Side-chain replacements in a minibinder against Ralstonia VirK

The target is the VirK protein from Ralstonia.

Target sequence: MSTHHAFRSLQPALRTALMCAALTALTTAPQLAQAQVAPRLAVSHYDVLRTELFSGIPVTAVFSPSQCPNGQGAGAKAAAPVVHGGFAVRDFLEVEGSNIGFSNQHLTLRPDGTPVLELAQYRVTPDDKATVTVSFLSPLTYQAVSAPQTFQCAIGAGLDFSIGLAGLLRR

Starting binder sequence: MNMAVRYLKDQLPDAYDELMKKYPNLSDDQVLVILIAVKKAIKIGIEKLTDENREEVKQTIEDTVNA

Predicted starting complex, target first:
């Protein structure tokens, strides 16, 4: 009998045992709901967002910079108006164990009619924190036309994600 | 059924079946959270087992090369 055959037989039984032990620990110990769960196993908004993105369901986001705990942008000169920007998360990149990144852009006009390319870069981390960097570029040269604005937000505080009926029911 | 729950059920069918057998009235949101926690626990266990087996595989290779 080869060592490869014996090793393969052990892996499925071990995977089943680990899964059963984890499920039993989560469902049969009532004090787990009252006791502090180890931080590595606690389910965060980031974990739910990640699962939704990887499942392929549409995810939308609303960025509300005035609601970010540290919402001051670099180069801001006056109190910004209250704004909310909604968008679909289309393309995302995960650095596993570190963050999920995504971006959007749109061509817009300054009040004086000058065209500006706004590039928003979002980075969400497993601790439910989010960094949003908004760059203002010339669409002709891609040179900055003003200082970028950086916002320190969190899921639920300045950056909100919504999905179908499950998101609506969690209010 | 929530599509995220379906995604996790397809990955962890035995855990889903055992969960629904013991707690048939859980909401999709409760099932989602529990299965995410189970997946995290399995990943931790697999990574630990992989590290423990690494030295055994290395030793087997060395014994084979030196025979």
């Amino acid at each position: 009998m080869s060592t490869h055959h014996a090793f393969r037989s052990l892996q499925p039984a071990l995977r089943t045992a680990l899964m059963c032990a984890a499920l039993t620990a989560l469902t049969t110990a009532p004090q787990l709901a009252q006791a502090q769960v180890a931080p590595r196993l606690a389910v965060s908004h980031y974990d739910v967002l990640r699962t939704e993105l990887f499942s392929g369901i549409p995810v939308t986001a609303v960025f509300s910079p005035s609601q970010c705990p540290n919402g001051q942008g670099a180069g801001a000169k006056a109190a910004a108006p209250v704004v909310h920007g909604g968008f679909a998360v289309r393309d995302f990149l995960e650095v596993e164990g570190s963050n999920i990144g995504f971006s959007n852009q749109h061509l817009t006009l300054r009040p004086d009619g000058t065209p500006v390319l706004e590039l928003a870069q979002y980075r969400v981390t497993p601790d439910d924190k989010a960094t949003v960097t908004v760059s203002f570029l010339s669409p002709l040269t891609y040179q900055a036309v003003s200082a970028p604005q950086t916002f320190q937000c969190a899921i639920g505080a300045g950056l909100d994600f919504s999905i179908g009926l499950a998101g609506l029911l969690r209010r | 059924m929530n599509m995220a729950v379906r995604y996790l059920k397809d990955q962890l069918p035995d855990a889903y079946d055992e969960l629904m057998k013991k707690y048939p009235n859980l909401s999709d949101d409760q099932v989602l959270v529990i299965l995410i926690a189970v997946k995290k626990a399995i990943k931790i266990g697999i990574e630990k087992l992989t590290d423990e087996n690494r030295e055994e595989v290395k030793q087997t290779i060395e014994d084979t090369v030196n025979a």

Every structure and every effect on binding described here is a computational prediction, not a measurement.

The first variant carries A41T. Once this replacement is made, the binder is predicted to grip the target more loosely than the starting design does. Binder A41, in helix 3, rests against target L41, whereas the threonine keeps no steady contact and the binder shifts. A hydroxyl group may be poorly suited to a site beside a leucine. The starting design remains the current lead.

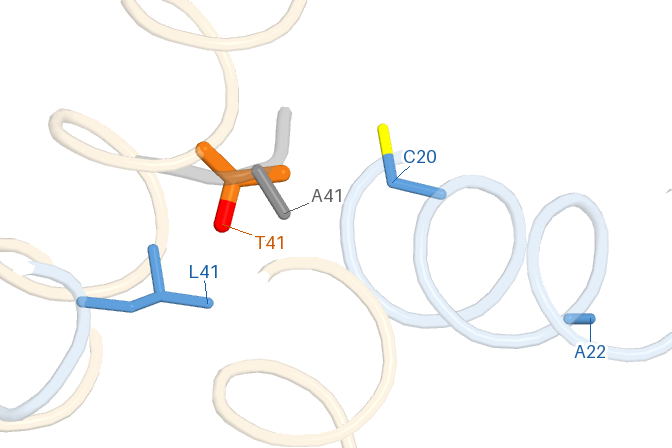
Binder A41T with target C20, A22 and L41, showing the old side chain in gray, the new one in orange and target residues in blue. The close-ups each come from a single predicted structure, whose polar contacts are dashed; the text goes by what most predictions agree on, which may be fewer bonds.

The Y7V variant is predicted to associate with the target far less readily than the current lead. Binder Y7, in helix 1, lies against T51, F54 and S55 of a target helix. With valine there, the binder cannot be placed reliably on the target. A short, branched side chain probably cannot cover the surface that the aromatic ring spans, and Y7 is kept.

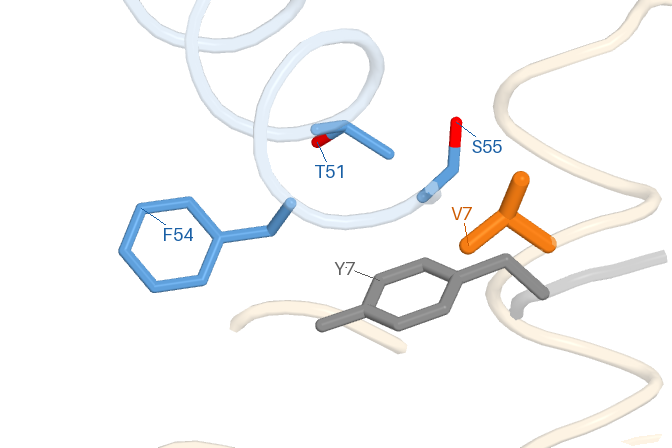
Binder Y7V, overlaid on the lead's pose, with target T51, F54 and S55.

Computed binding strength for the L8N+D14M variant is far lower than for the current lead. Binder L8, in helix 1, sits against target T51, while D14, in helix 2, only grazes target M19. The variant has no well-defined bound arrangement and is dropped. Losing the leucine's nonpolar contact is a plausible cause, but the two replacements cannot be judged separately.

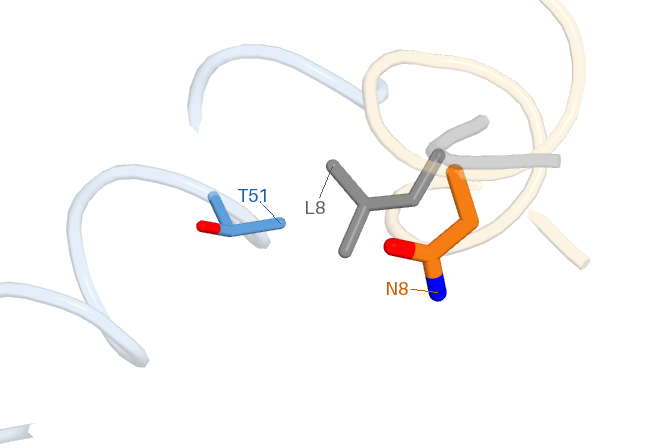
Binder L8N, overlaid on the lead's pose, with target T51.

Following G45I, the target is expected to be bound far worse than by the current lead. Binder G45 lies in the loop after helix 3 and just brushes target L18. Isoleucine might seem a natural partner for that leucine, yet no convincing complex emerges. Glycine permits backbone angles that other residues disfavor, so the loop may need its flexibility or its small size. G45 stays.

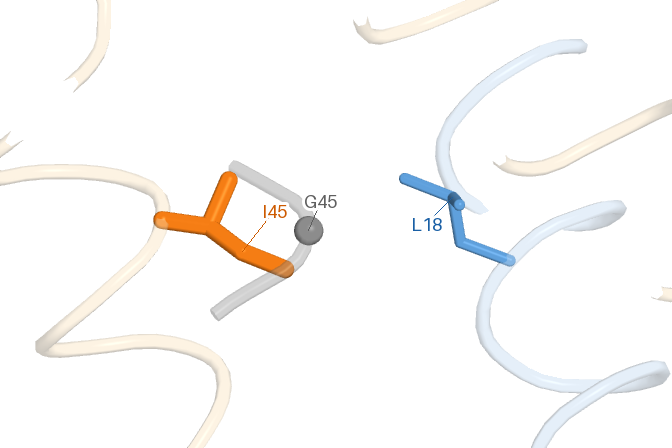
Binder G45I, overlaid on the lead's pose, with target L18.

The A4K replacement greatly reduces predicted affinity for the target. Binder A4, in helix 1, fits against target E52. Lysine could in principle form a salt bridge with that glutamate, but the variant's position on the target becomes uncertain. The likely explanation is a lack of room, since opposite charges help only when the side chain fits. The lead keeps its alanine.

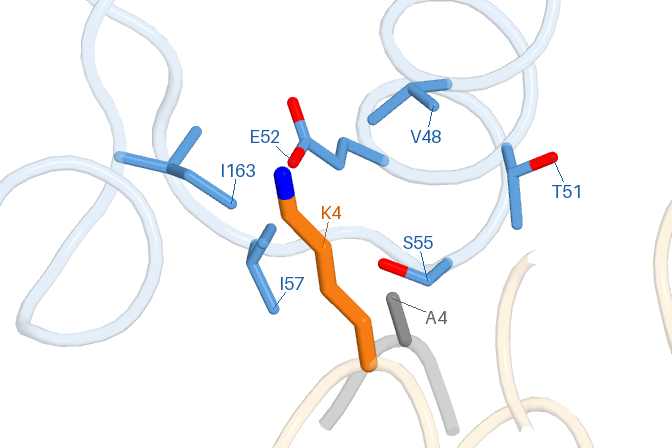
Binder A4K, overlaid on the lead's pose, with target V48, T51, E52, S55, I57 and I163.

Once Y23Q+K40S is introduced, the binder is expected to hold the target far more loosely than the current lead does. Binder Y23, in a loop, touches target T27 and hydrogen bonds to its backbone. Binder K40, in helix 3, lies along target L41 and D47, hydrogen bonds to the backbone of A42 and forms a salt bridge with D47. The variant finds no dependable placement and is discarded. Serine seems too short to do the lysine's work, although losing the tyrosine may also contribute.

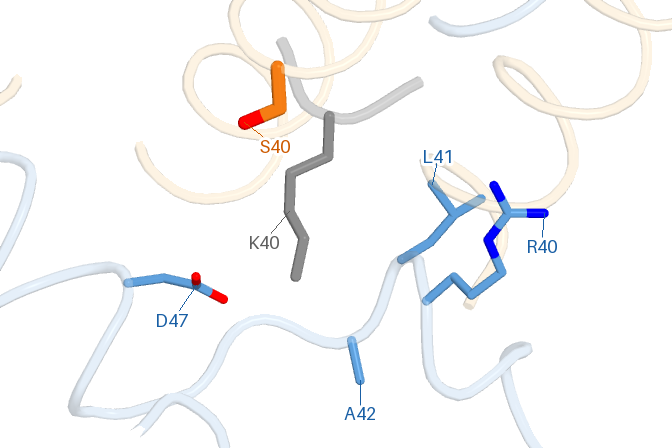
Binder K40S, overlaid on the lead's pose, with target R40, L41, A42 and D47.

The I46K variant is modelled as associating more readily than the current lead. In the binder's loop after helix 3, I46 only skims target R15 and L18, whereas K46 lies against target F7. The binder also shifts: its E56 meets target L41, its Y23 gives up both packing and hydrogen bonding with target T27, and its I42 leaves target M19. Lysine's hydrocarbon stem can rest on an aromatic ring, but the gain may equally come from the repositioning. This variant becomes the current lead.

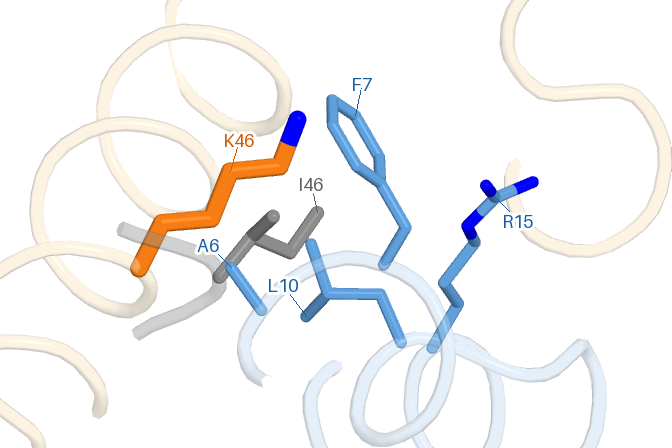
Binder I46K with target A6, F7, L10 and R15.

Predicted binding strength for the A41V+K48N variant is far higher than for the current lead. The replaced residues' own contacts do not explain this: binder V41 touches target L41 less than the alanine did, and loop position 48 has no lasting contact before or after. Elsewhere, as the binder shifts, its I44 moves from target R40 to L41, its N53 also reaches L41, and its Q30 eases away from target L168. Better enclosure of target L41 may account for the gain, though neither replacement can be credited alone. Both join I46K in the new lead.

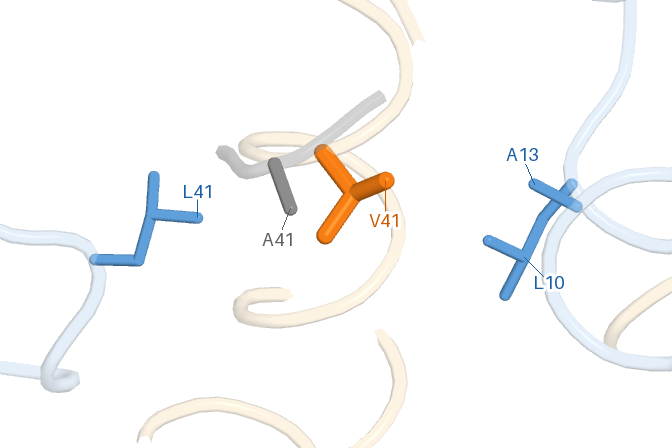
Binder A41V with target L10, A13 and L41.

Following T60Q+E62L, the target is predicted to be bound far worse than by the current lead. Both positions are in binder helix 4, where T60 lightly touches target A42 and V43 and E62 has no regular partner. The variant binds in a different pose, with Q60 against target A35 and L62 against target M19. These new contacts apparently do not make up for leaving the earlier arrangement, and the pair is dropped.

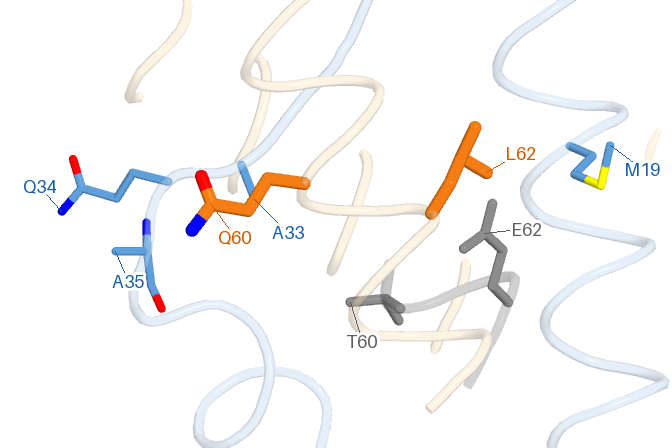
Binder T60Q+E62L with target M19, A33, Q34 and A35, the lead being overlaid on the variant's pose.

The K46I replacement is roughly neutral with respect to predicted affinity. It restores the starting residue in the binder loop. In the current lead K46 no longer has a steady target contact, while isoleucine reaches target A22 in a shifted pose. The earlier advantage of lysine therefore seems to depend on context, fading once V41 and N48 are present. With no clear gain from reverting, the lead retains K46.

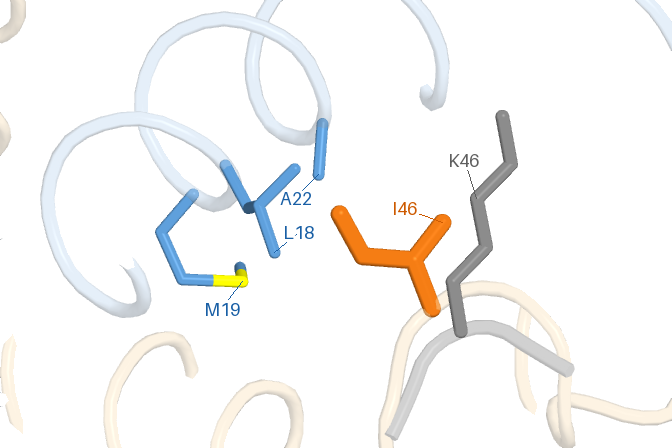
Binder K46I with target L18, M19 and A22, the lead being overlaid on the variant's pose.

Once D29I+A37N is made, the modelled grip on the target is far looser than that of the current lead. In binder helix 3, D29 rests against target L165 and A37 grazes target V43. The variant yields no trustworthy complex and is set aside. Asparagine may crowd a polar group against the valine, or removing the aspartate may disturb the start of the helix; the paired change cannot distinguish these possibilities.

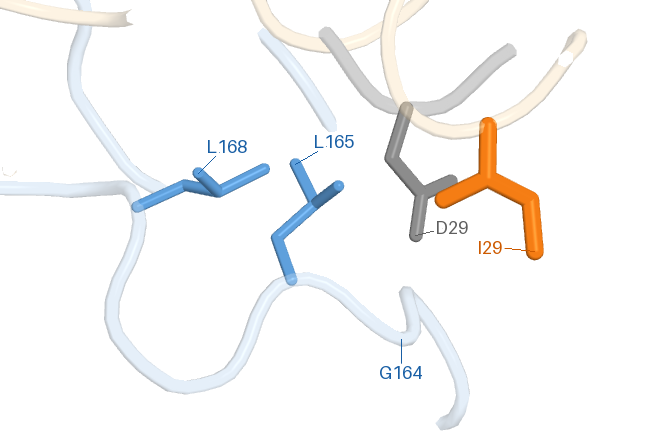
Binder D29I, overlaid on the lead's pose, with target G164, L165 and L168.

The Q30H variant is expected to associate far less readily than the current lead. Binder Q30, in helix 3, makes only glancing contact with target L168, and the histidine ring settles more fully against it. However, the binder shifts, breaking the salt bridge between its K43 and target E96 and drawing its I44 and N53 away from target L41. A local gain appears to cost more valuable contacts elsewhere, so Q30 stays.

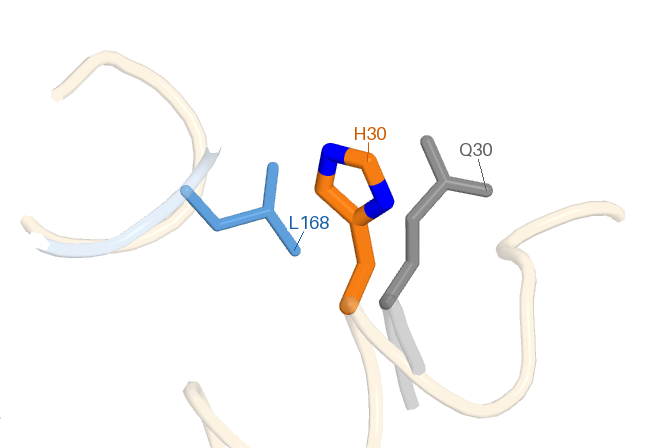
Binder Q30H with target L168.

Modelled binding strength for the A15V+K22W variant is far lower than for the current lead. Both residues belong to binder helix 2 and neither consistently touches the target, so the contacts do not explain why the variant lacks a settled binding position. The bulkier side chains might disturb the packing of the binder's own helices. Neither is carried forward.

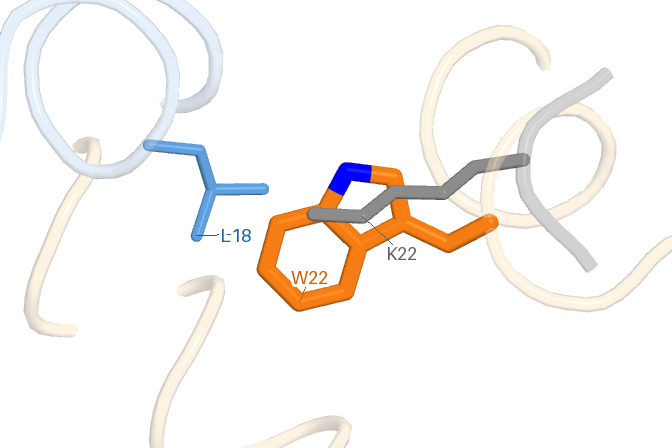
Binder K22W, overlaid on the lead's pose, with target L18.

Following E52V, the target is expected to be held far less well than by the current lead. Binder E52, in helix 4, only brushes target R40. The valine has no persistent target contact, and the binder adopts a different pose. So faint a contact hardly explains so large a loss, although glutamate may offer longer-range attraction to the arginine, and valine is less favorable in a helix. The lead keeps E52.

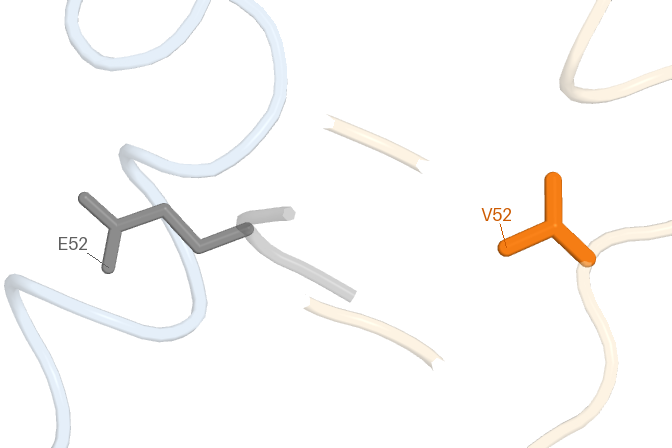
Binder E52V, with the lead overlaid on the variant's pose and no target residue near enough to be drawn.

The K46G replacement sharply reduces computed affinity for the target. Binder K46 has no stable target contact to lose, yet with glycine the bound arrangement becomes uncertain. Because isoleucine serves about as well as lysine here, loss of charge is an unlikely cause. A second glycine directly after G45 may instead leave the loop too flexible. The lead is unchanged.

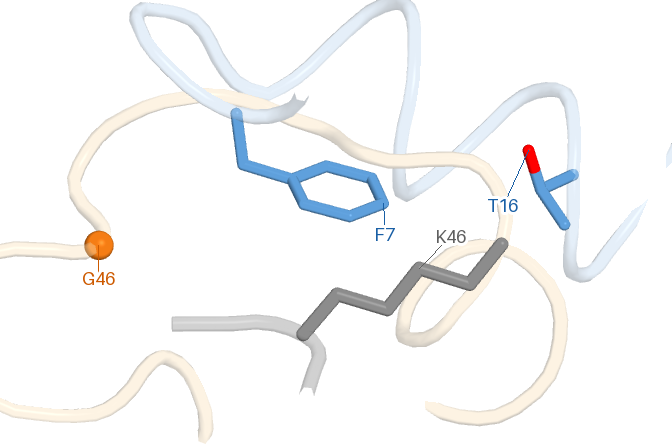
Binder K46G, overlaid on the lead's pose, with target F7 and T16.

Once G45H+K46L is introduced, the binder is predicted to grip the target far more loosely than the current lead does. Neither loop residue steadily engages the target in the lead, and the variant cannot be positioned with confidence. The earlier loss with G45I and the tolerance of K46I cast suspicion on removing the glycine, although leucine is not tested alone. The pair is discarded.

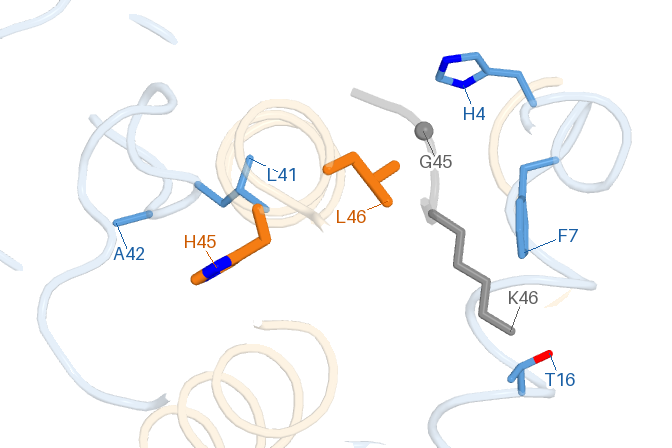
Binder G45H+K46L, overlaid on the lead's pose, with target H4, F7, T16, L41 and A42.

The A4H+I42Y variant is computed to associate far less readily than the current lead. Binder A4 still sits against target E52, while I42, in helix 3, has no steady partner on the target. No reliable complex results. As with A4K, a large side chain may not fit at position 4, though the tyrosine could also upset the binder's fold. Neither replacement is kept.

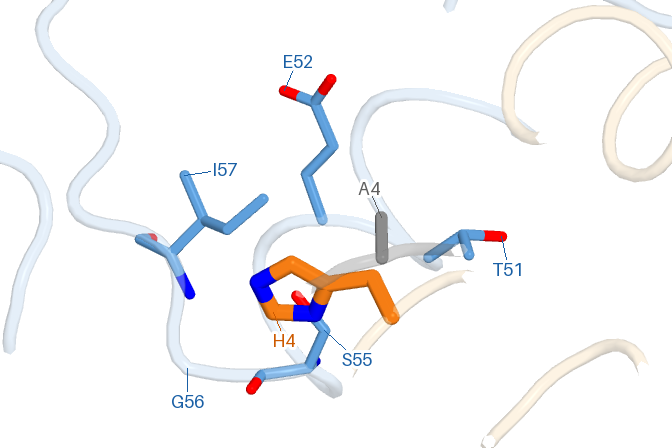
Binder A4H, overlaid on the lead's pose, with target T51, E52, S55, G56 and I57.

Predicted binding strength for the L8Y variant is far lower than for the current lead. The tyrosine preserves binder L8's contact with target T51 and adds a hydrogen bond to it. Yet the binder shifts, and its neighboring Y7 loses contact with T51. Binder K39 also moves away from the like charge of target R50, which should help. The larger ring probably disturbs the seating of helix 1 more than these gains can repay, and L8 is retained.

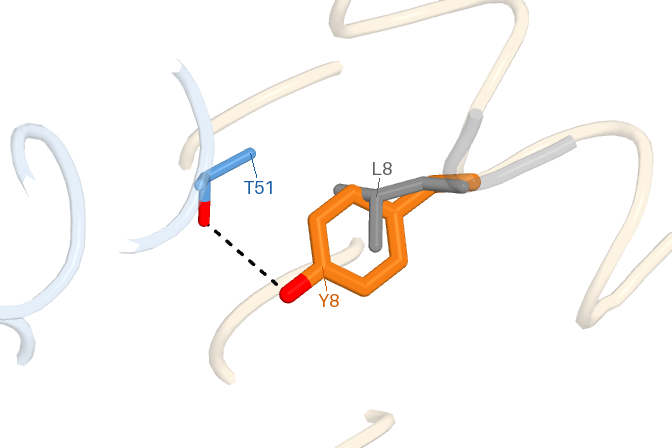
Binder L8Y with target T51.

The best design overall is A41V+I46K+K48N, which has a confidently modelled interface and is predicted to bind far better than the starting design.

Final binder sequence: MNMAVRYLKDQLPDAYDELMKKYPNLSDDQVLVILIAVKKVIKIGKENLTDENREEVKQTIEDTVNA

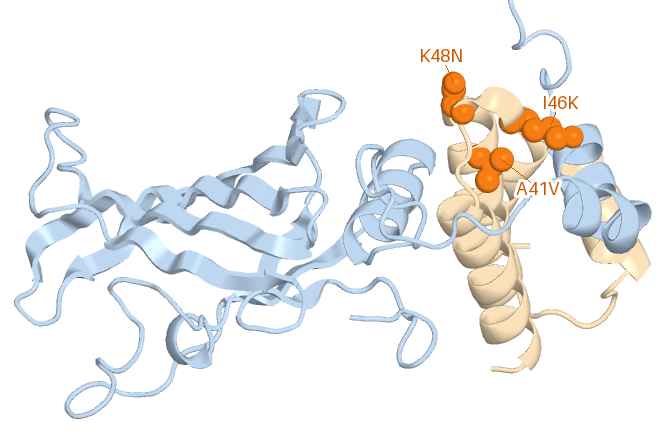
The whole final complex, with the target in pale blue, the binder in pale orange and the side chains from A41V+I46K+K48N as orange spheres.

The predictions favor a binder whose helices 1 and 3 fit closely against the target helix running from D47 to S55. In binder helix 1, this means a small residue at position 4 against target E52, an aromatic ring at 7 across target T51, F54 and S55, and leucine at 8 beside T51, with M3 meeting target I57. In helix 3, nonpolar V33 covers target V43, L168 and L169, and I36 covers target V43, D47, V48 and T51. Positions 3, 33 and 36 are never varied, so their roles rest on the modelled structure alone.

The other favored feature is enclosure of target L41 by binder K40, I44, N53 and V57, with E56 hydrogen bonding to its backbone. A long, positive side chain appears to suit position 40, where it can also pair with target D47. Further salt bridges join binder K43, E56 and D63 to target E96, R40 and R170, respectively. Behind these contacts, the predictions favor V41 together with N48, glycine at 45, and lysine or isoleucine at 46.

They disfavor bulk at binder positions 4 and 45, valine at 7 or 52, tyrosine at 8, histidine at 30, threonine at 41 and glycine at 46. An added contact appears to be a poor trade when it pulls the binder away from target L41 or loosens the fit around target T51.